# Editing a minibinder against NusB

The binder covers a surface of the transcription antitermination protein NusB where several helices expose nonpolar and polar side chains, bordered by a loop that mixes acidic and hydrophobic residues. The binder itself has 87 residues and three helices. All structures and effects on binding described here are computed, and none has been tested by experiment.

Target sequence: MSRAEMRRGARLAAVQALYQMEVGGRGVVEAMAEFEHFWIGKEVEEIELPKAELNFFRDLLGGVVSEQRLVDRAVDDALAAGWPLKRVEAVVRAVLRAGAYELAFRKDVPARAVISEYVAVTRTFYEGEEIGMINAVLDKLARDFRAEEFDVPAA

Starting binder: SDDDDEDEERERLFRRLLKKLEKMMKELKKKLKKLKNGEIEVEDIDELIKKFGKILLVALVLNQEDKRVAKLARQYIKIYHDVYAGQ

Predicted structure:
Amino acid sequence: MSRAEMRRGARLAAVQALYQMEVGGRGVVEAMAEFEHFWIGKEVEEIELPKAELNFFRDLLGGVVSEQRLVDRAVDDALAAGWPLKRVEAVVRAVLRAGAYELAFRKDVPARAVISEYVAVTRTFYEGEEIGMINAVLDKLARDFRAEEFDVPAA
Amino acid sequence: SDDDDEDEERERLFRRLLKKLEKMMKELKKKLKKLKNGEIEVEDIDELIKKFGKILLVALVLNQEDKRVAKLARQYIKIYHDVYAGQ
Repeated sequence: MSRAEMRRGARLAAVQALYQMEVGGRGVVEAMAEFEHFWIGKEVEEIELPKAELNFFRDLLGGVVSEQRLVDRAVDDALAAGWPLKRVEAVVRAVLRAGAYELAFRKDVPARAVISEYVAVTRTFYEGEEIGMINAVLDKLARDFRAEEFDVPAA
Repeated sequence: SDDDDEDEERERLFRRLLKKLEKMMKELKKKLKKLKNGEIEVEDIDELIKKFGKILLVALVLNQEDKRVAKLARQYIKIYHDVYAGQ
């Protein structure tokens, strides 16, 4: 598997872990240990994933939790900007939290690439309006966190 | 060429994982019914759900756009919710 594919795996794992923490009531230490054990073991057809991409997974999952005040405020503010859903599903919230963290703290990855990757994660689980909502929210967050990567809009 | 061999091996792996996931999904649904009927406990389905999630993650990395694995992913999150949400 390529480095890009392993990073996609790390993002998928972080989203799954965040979802499981919310729905299953697991703490971040337990969730991280479970996914790290899985990634190091060869329970899946002798696939052993590199430790380098484990560090990316650890940063995403741990970072969302350690920076949760900034991350969750940013996501809540972006959702409040006209998303009338009474309750955002836990998978959608996990995608938004992970995406918000990566946009705010992983400036080594271009914002458009981050957005594209989390839209792709969303497309795995949803076929409907969630895809467009995720794209719009992450675009807003990217412009808020990384104005230098975007043209200053006239309107 | 080397690129073609890599693609063929990758496709073979994906199809093996997809087939395994489809079999495991049938077992998950059977155990979920038993759980809802009170015939088994959460700990009796917990290991299968964890294993399914691990295999699903790898299959999604290999081919994120495959509609069959995406359907399995959607079924997985529904089952996960049914097993763990609320308790």

Every edit is to the binder. Each mutant is compared with the working design, the best so far, which is initially the starting binder.

## 1. What do K20E, R74Y and Y80N do together?

Predicted affinity falls sharply, and the edits are dropped. Binder K20 has no steady contact to lose, but two helix 3 residues do. R74 hydrogen-bonds to the target's T124 backbone, rests against F125 and forms a salt bridge with E127, while binder Y80 covers target Y19, Q20 and V23. The mutant cannot be placed reliably on NusB, so blaming the loss of these contacts is an inference.

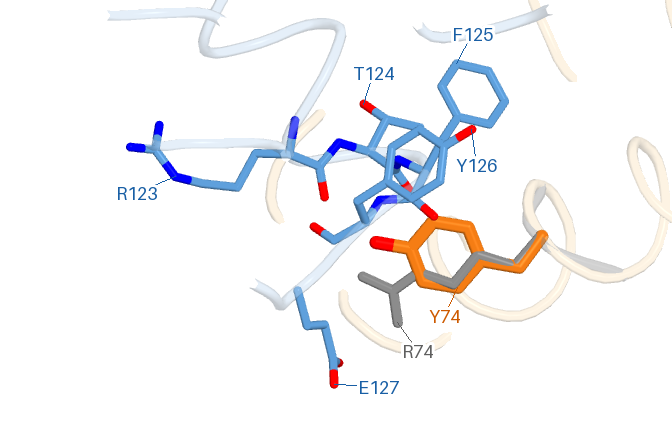
R74Y is overlaid on the earlier design's pose near target T124, F125 and E127, with the old side chain gray, the new one orange and target residues blue. These views use one predicted model apiece and draw its polar contacts as dashes; the text goes by what most predictions agree on, which may be fewer bonds.

## 2. How does a mutant with L56S, Y80V and H81W fare?

Predicted binding is reduced, so the working design stands. In helix 3, V80 keeps target Y19 but no longer reaches Q20 or V23, although binder W81 now leans on V23. S56 in helix 2 only grazes target Q16. Losing the broad tyrosine ring is a plausible cause, though that edit is not isolated.

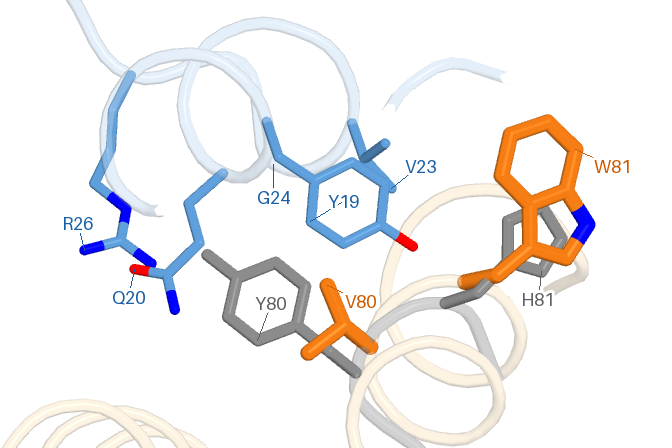
Y80V and H81W appear beside target Y19, Q20 and V23.

## 3. What follows from L17K in helix 1?

Predicted affinity decreases, and leucine stays. The lysine trades a nonpolar contact with target V44 for a salt bridge with E45, while binder L13 and R16 lose their own contacts with that glutamate. The new bridge seems merely to replace R16's, at the cost of hydrophobic packing.

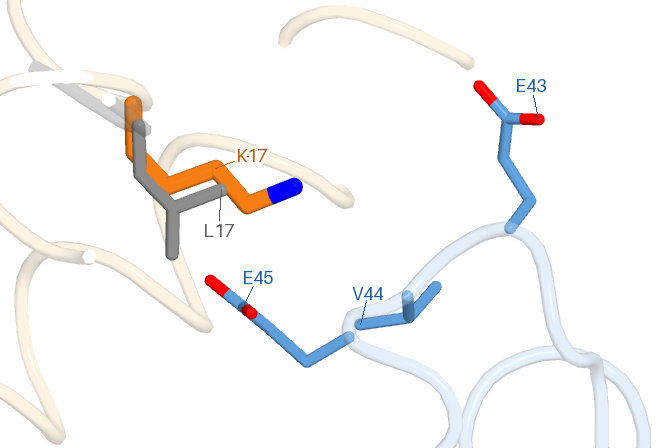
L17K is shown with target E43, V44 and E45.

## 4. What is the effect of L13V, D46K and R74Y?

The combination is computed to be unfavorable and is discarded. The shorter V13 loses target I47, and binder position 46 makes no steady contact either way. Y74 only brushes target F125 and Y126, without arginine's hydrogen bond or salt bridge. The losses at either 13 or 74 could contribute.

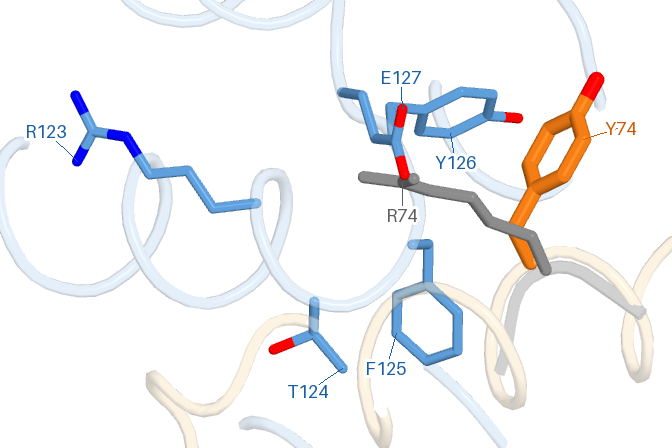
R74Y is drawn near target F125, Y126 and E127.

## 5. Do E6D, V61I and Q64P change anything?

Predicted binding is essentially unchanged, and none is kept. Binder position 6 stays out of steady contact. I61 adds target G9 to its contact with M1, whereas P64, in a binder loop, gives up glutamine's hydrogen bond to the target's A120 backbone. Gain and loss may cancel.

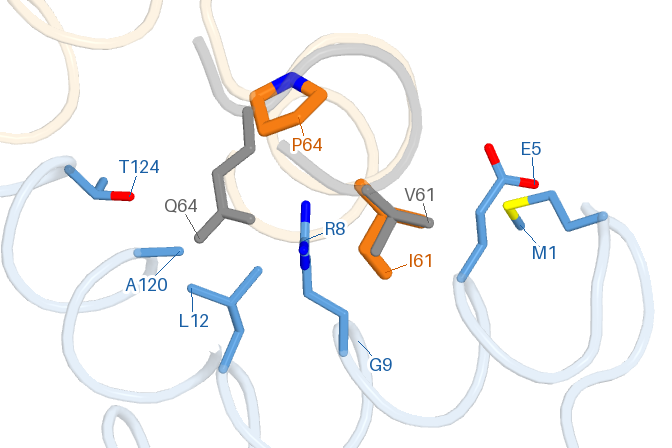
V61I and Q64P are shown with target M1, R8, G9 and A120.

## 6. What does A70R do in helix 3?

Predicted affinity rises, and R70 enters the working design. Alanine hardly reaches target T124, but arginine lies against both R123 and T124. With no salt bridge involved, the benefit probably comes from the long side chain covering more surface.

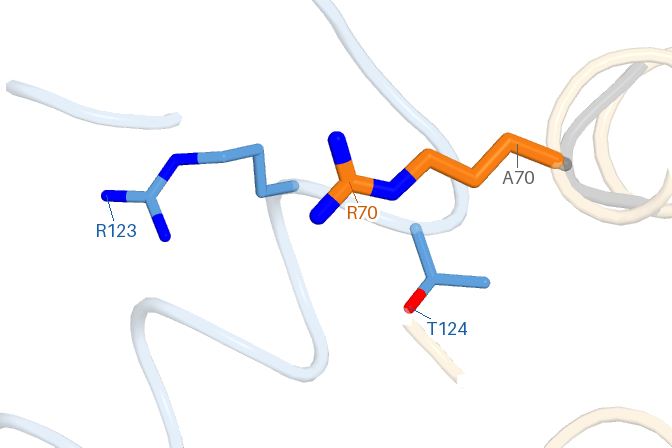
A70R sits beside target R123 and T124.

## 7. How does G53N in helix 2 turn out?

The edit is computed to be favorable and is carried forward. Glycine scarcely meets target Q16, while asparagine's amide hydrogen-bonds to it. That bond likely explains the gain, which comes even as binder K54 loses salt bridges with target E34 and E43 and settles against V44.

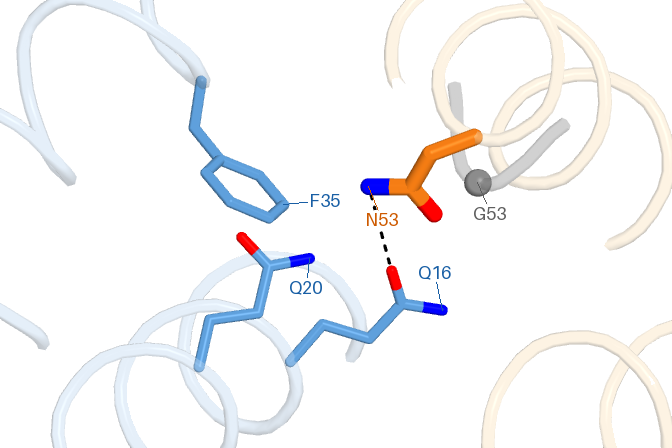
G53N appears with target Q16, Q20 and F35.

## 8. Where do L13I, N53S and V61R lead?

Predicted affinity holds about level, so the working design is retained. S53 loses the hydrogen bond to target Q16, and binder position 13 shifts from target I47 to E45. R61 leaves target M1 and E5 for G9, L49 and a salt bridge with target E53. Its new contacts may offset the missing bond.

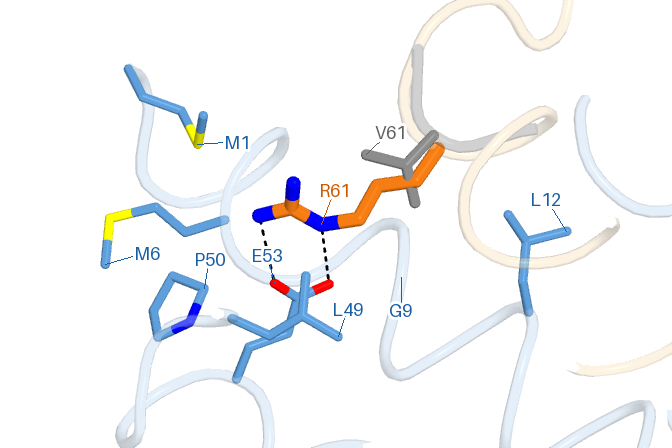
V61R is drawn among target M1, G9, L49 and E53.

## 9. What happens with R74Y alone?

Predicted affinity falls, and arginine remains. In this working design R74 hydrogen-bonds to the backbone of target R123 and T124 and pairs with E127. Tyrosine does neither and only skims target T124 and F125. The site appears to suit a flexible, positively charged hydrogen-bond donor, so this edit probably also hurts mutants 1 and 4.

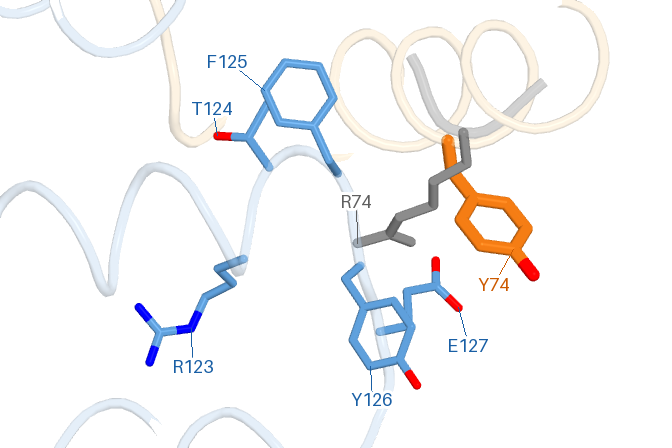
R74Y is shown near target R123, T124, F125 and E127.

## 10. What comes of L60S, L62F and R74M?

Predicted binding is reduced, and all three are set aside. M74 touches target F125 and Y126 but cannot supply arginine's polar bonds. S60 largely withdraws from target L12 and T124, which leucine covers. F62 gains contact with target M1 and I47, apparently too little to compensate.

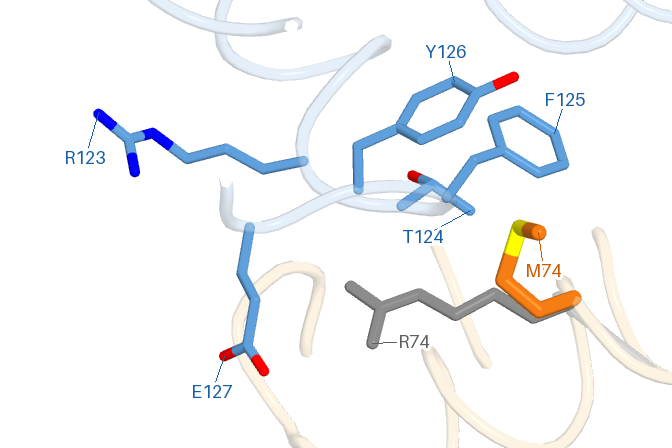
R74M lies beside target F125, Y126 and E127.

## 11. How do V58A, V61M and H81Y compare with the working design?

Predicted affinity increases, and all three are adopted. In helix 2, position 58 moves from target V44 and I47 to L49 and P50. M61 keeps target M1, leaves E5 and adds G9, P50, K51 and A52. In helix 3, Y81 meets target V23 more fully than histidine does.

Binder L17 and K54 also gain target L49, and binder K50 no longer sits near the like charge of target R26. A small side chain near a long, flexible one may let the target loop fit more closely, but no single edit can be credited.

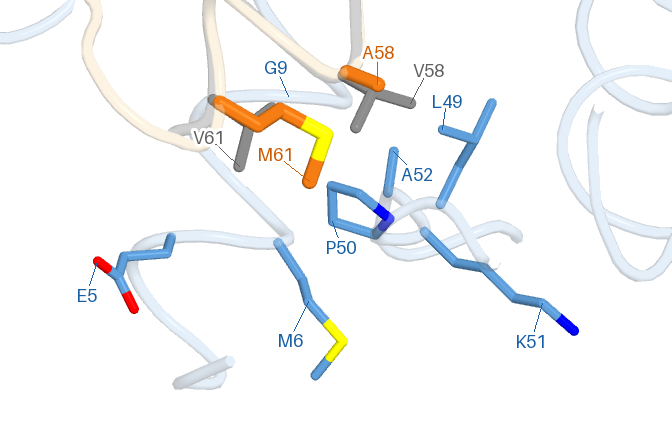
V61M and V58A appear with target G9, L49, P50, K51 and A52.

## 12. Does I55F in helix 2 matter?

Predicted binding stays about the same, and isoleucine is kept. The ring contacts target E45 and L49 in place of V44, while binder Q64 loses a hydrogen bond to target T124. The extra bulk seems only to exchange contacts.

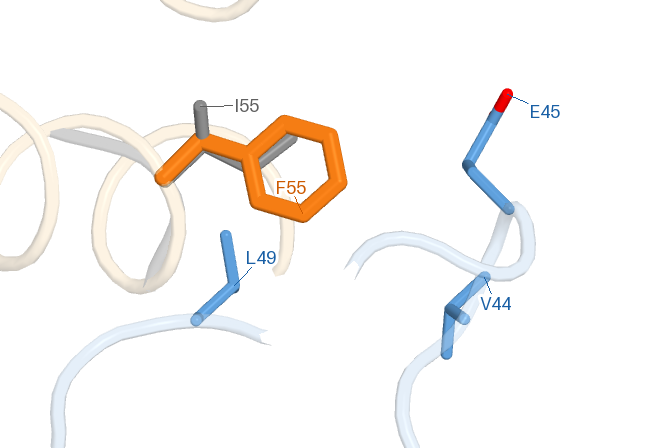
I55F is shown with target V44, E45 and L49.

## 13. What does K20R do in helix 1?

Predicted affinity hardly moves, so lysine stays. By now K20 forms a salt bridge with target E45. Arginine preserves it and adds some packing there, suggesting that either positive side chain serves.

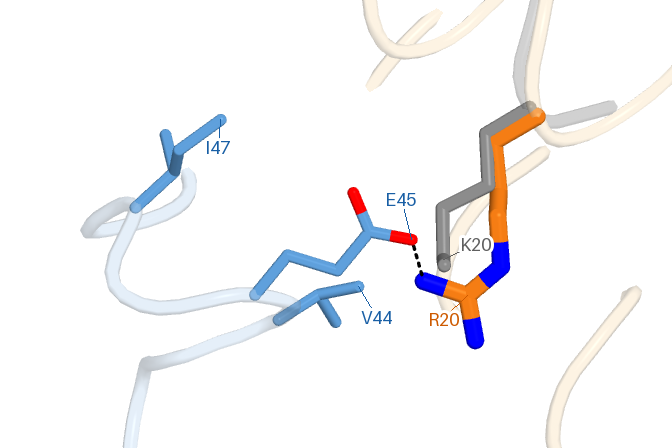
K20R is drawn beside target V44, E45 and I47.

## 14. What is the result of K54A, L56V and L62F?

The set is computed to be roughly neutral and is not kept. A54 still touches target F38 and V44 but loses L49, and V56 gives up a faint contact with target Q16. F62 adds target M1 alongside P50. With contacts also gained and lost elsewhere, the changes may balance.

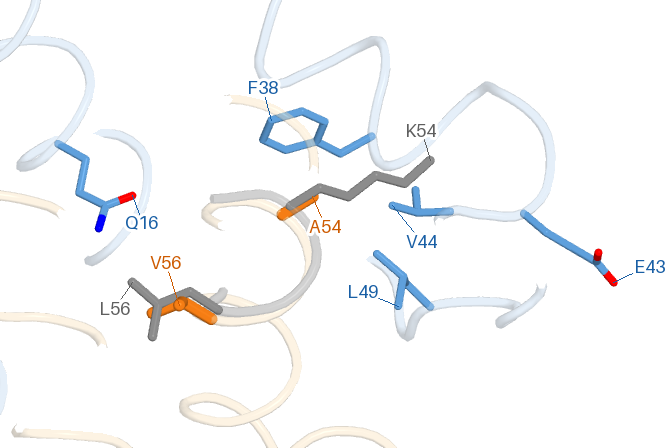
K54A and L56V appear with target Q16, F38, V44 and L49.

## 15. How does R16K in helix 1 fare?

Predicted binding is effectively unchanged, leaving the working design as it is. Both side chains rest against target I47, presumably through the hydrocarbon stretch that each offers.

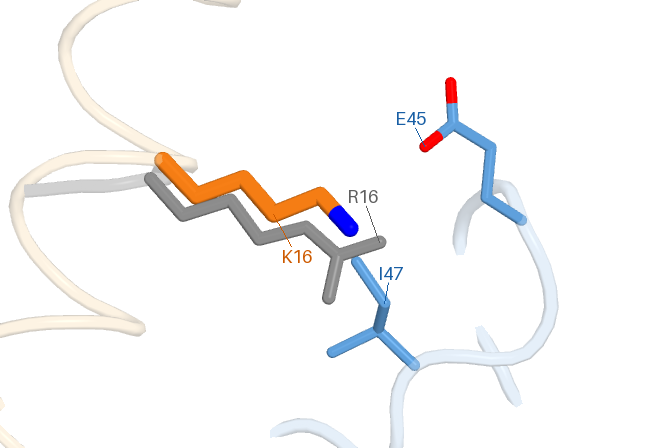
R16K is shown near target E45 and I47.

## What NusB wants from a binder

The best design is mutant 11, which carries G53N, V58A, V61M, A70R and H81Y. Its predicted binding is greatly improved over the start.

Final binder: SDDDDEDEERERLFRRLLKKLEKMMKELKKKLKKLKNGEIEVEDIDELIKKFNKILLAALMLNQEDKRVRKLARQYIKIYYDVYAGQ

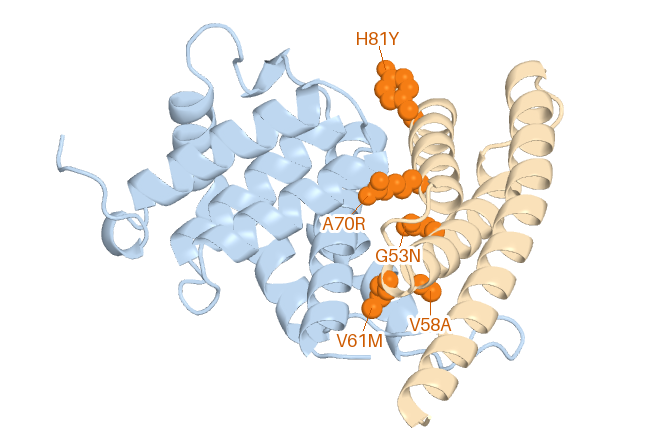
The final complex shows the target in pale blue and the binder in pale orange, with side chains that differ from the start as orange spheres.

On binder helix 3, the predictions favor arginine at 74, bonding to the target backbone and E127, and a long side chain such as arginine at 70. Binder I77, Y80 and Y81 cover the patch around target Y19 and V23, though their individual contributions are not isolated.

On helix 2, they favor a hydrogen-bonding asparagine at 53 for target Q16. Nonpolar L57 and L60 cover target L12, and a small A58 with a flexible M61, adopted together with Y81, meets the loop around target P50. On helix 1, leucine is preferred to lysine at 17, while lysine and arginine do about equally well at 16 and 20.

The predictions argue against tyrosine at 74 and against trading hydrophobic contact for a competing salt bridge to target E45. Less certainly, because the evidence comes from combined edits, they disfavor methionine at 74 and smaller side chains at 60 and 80.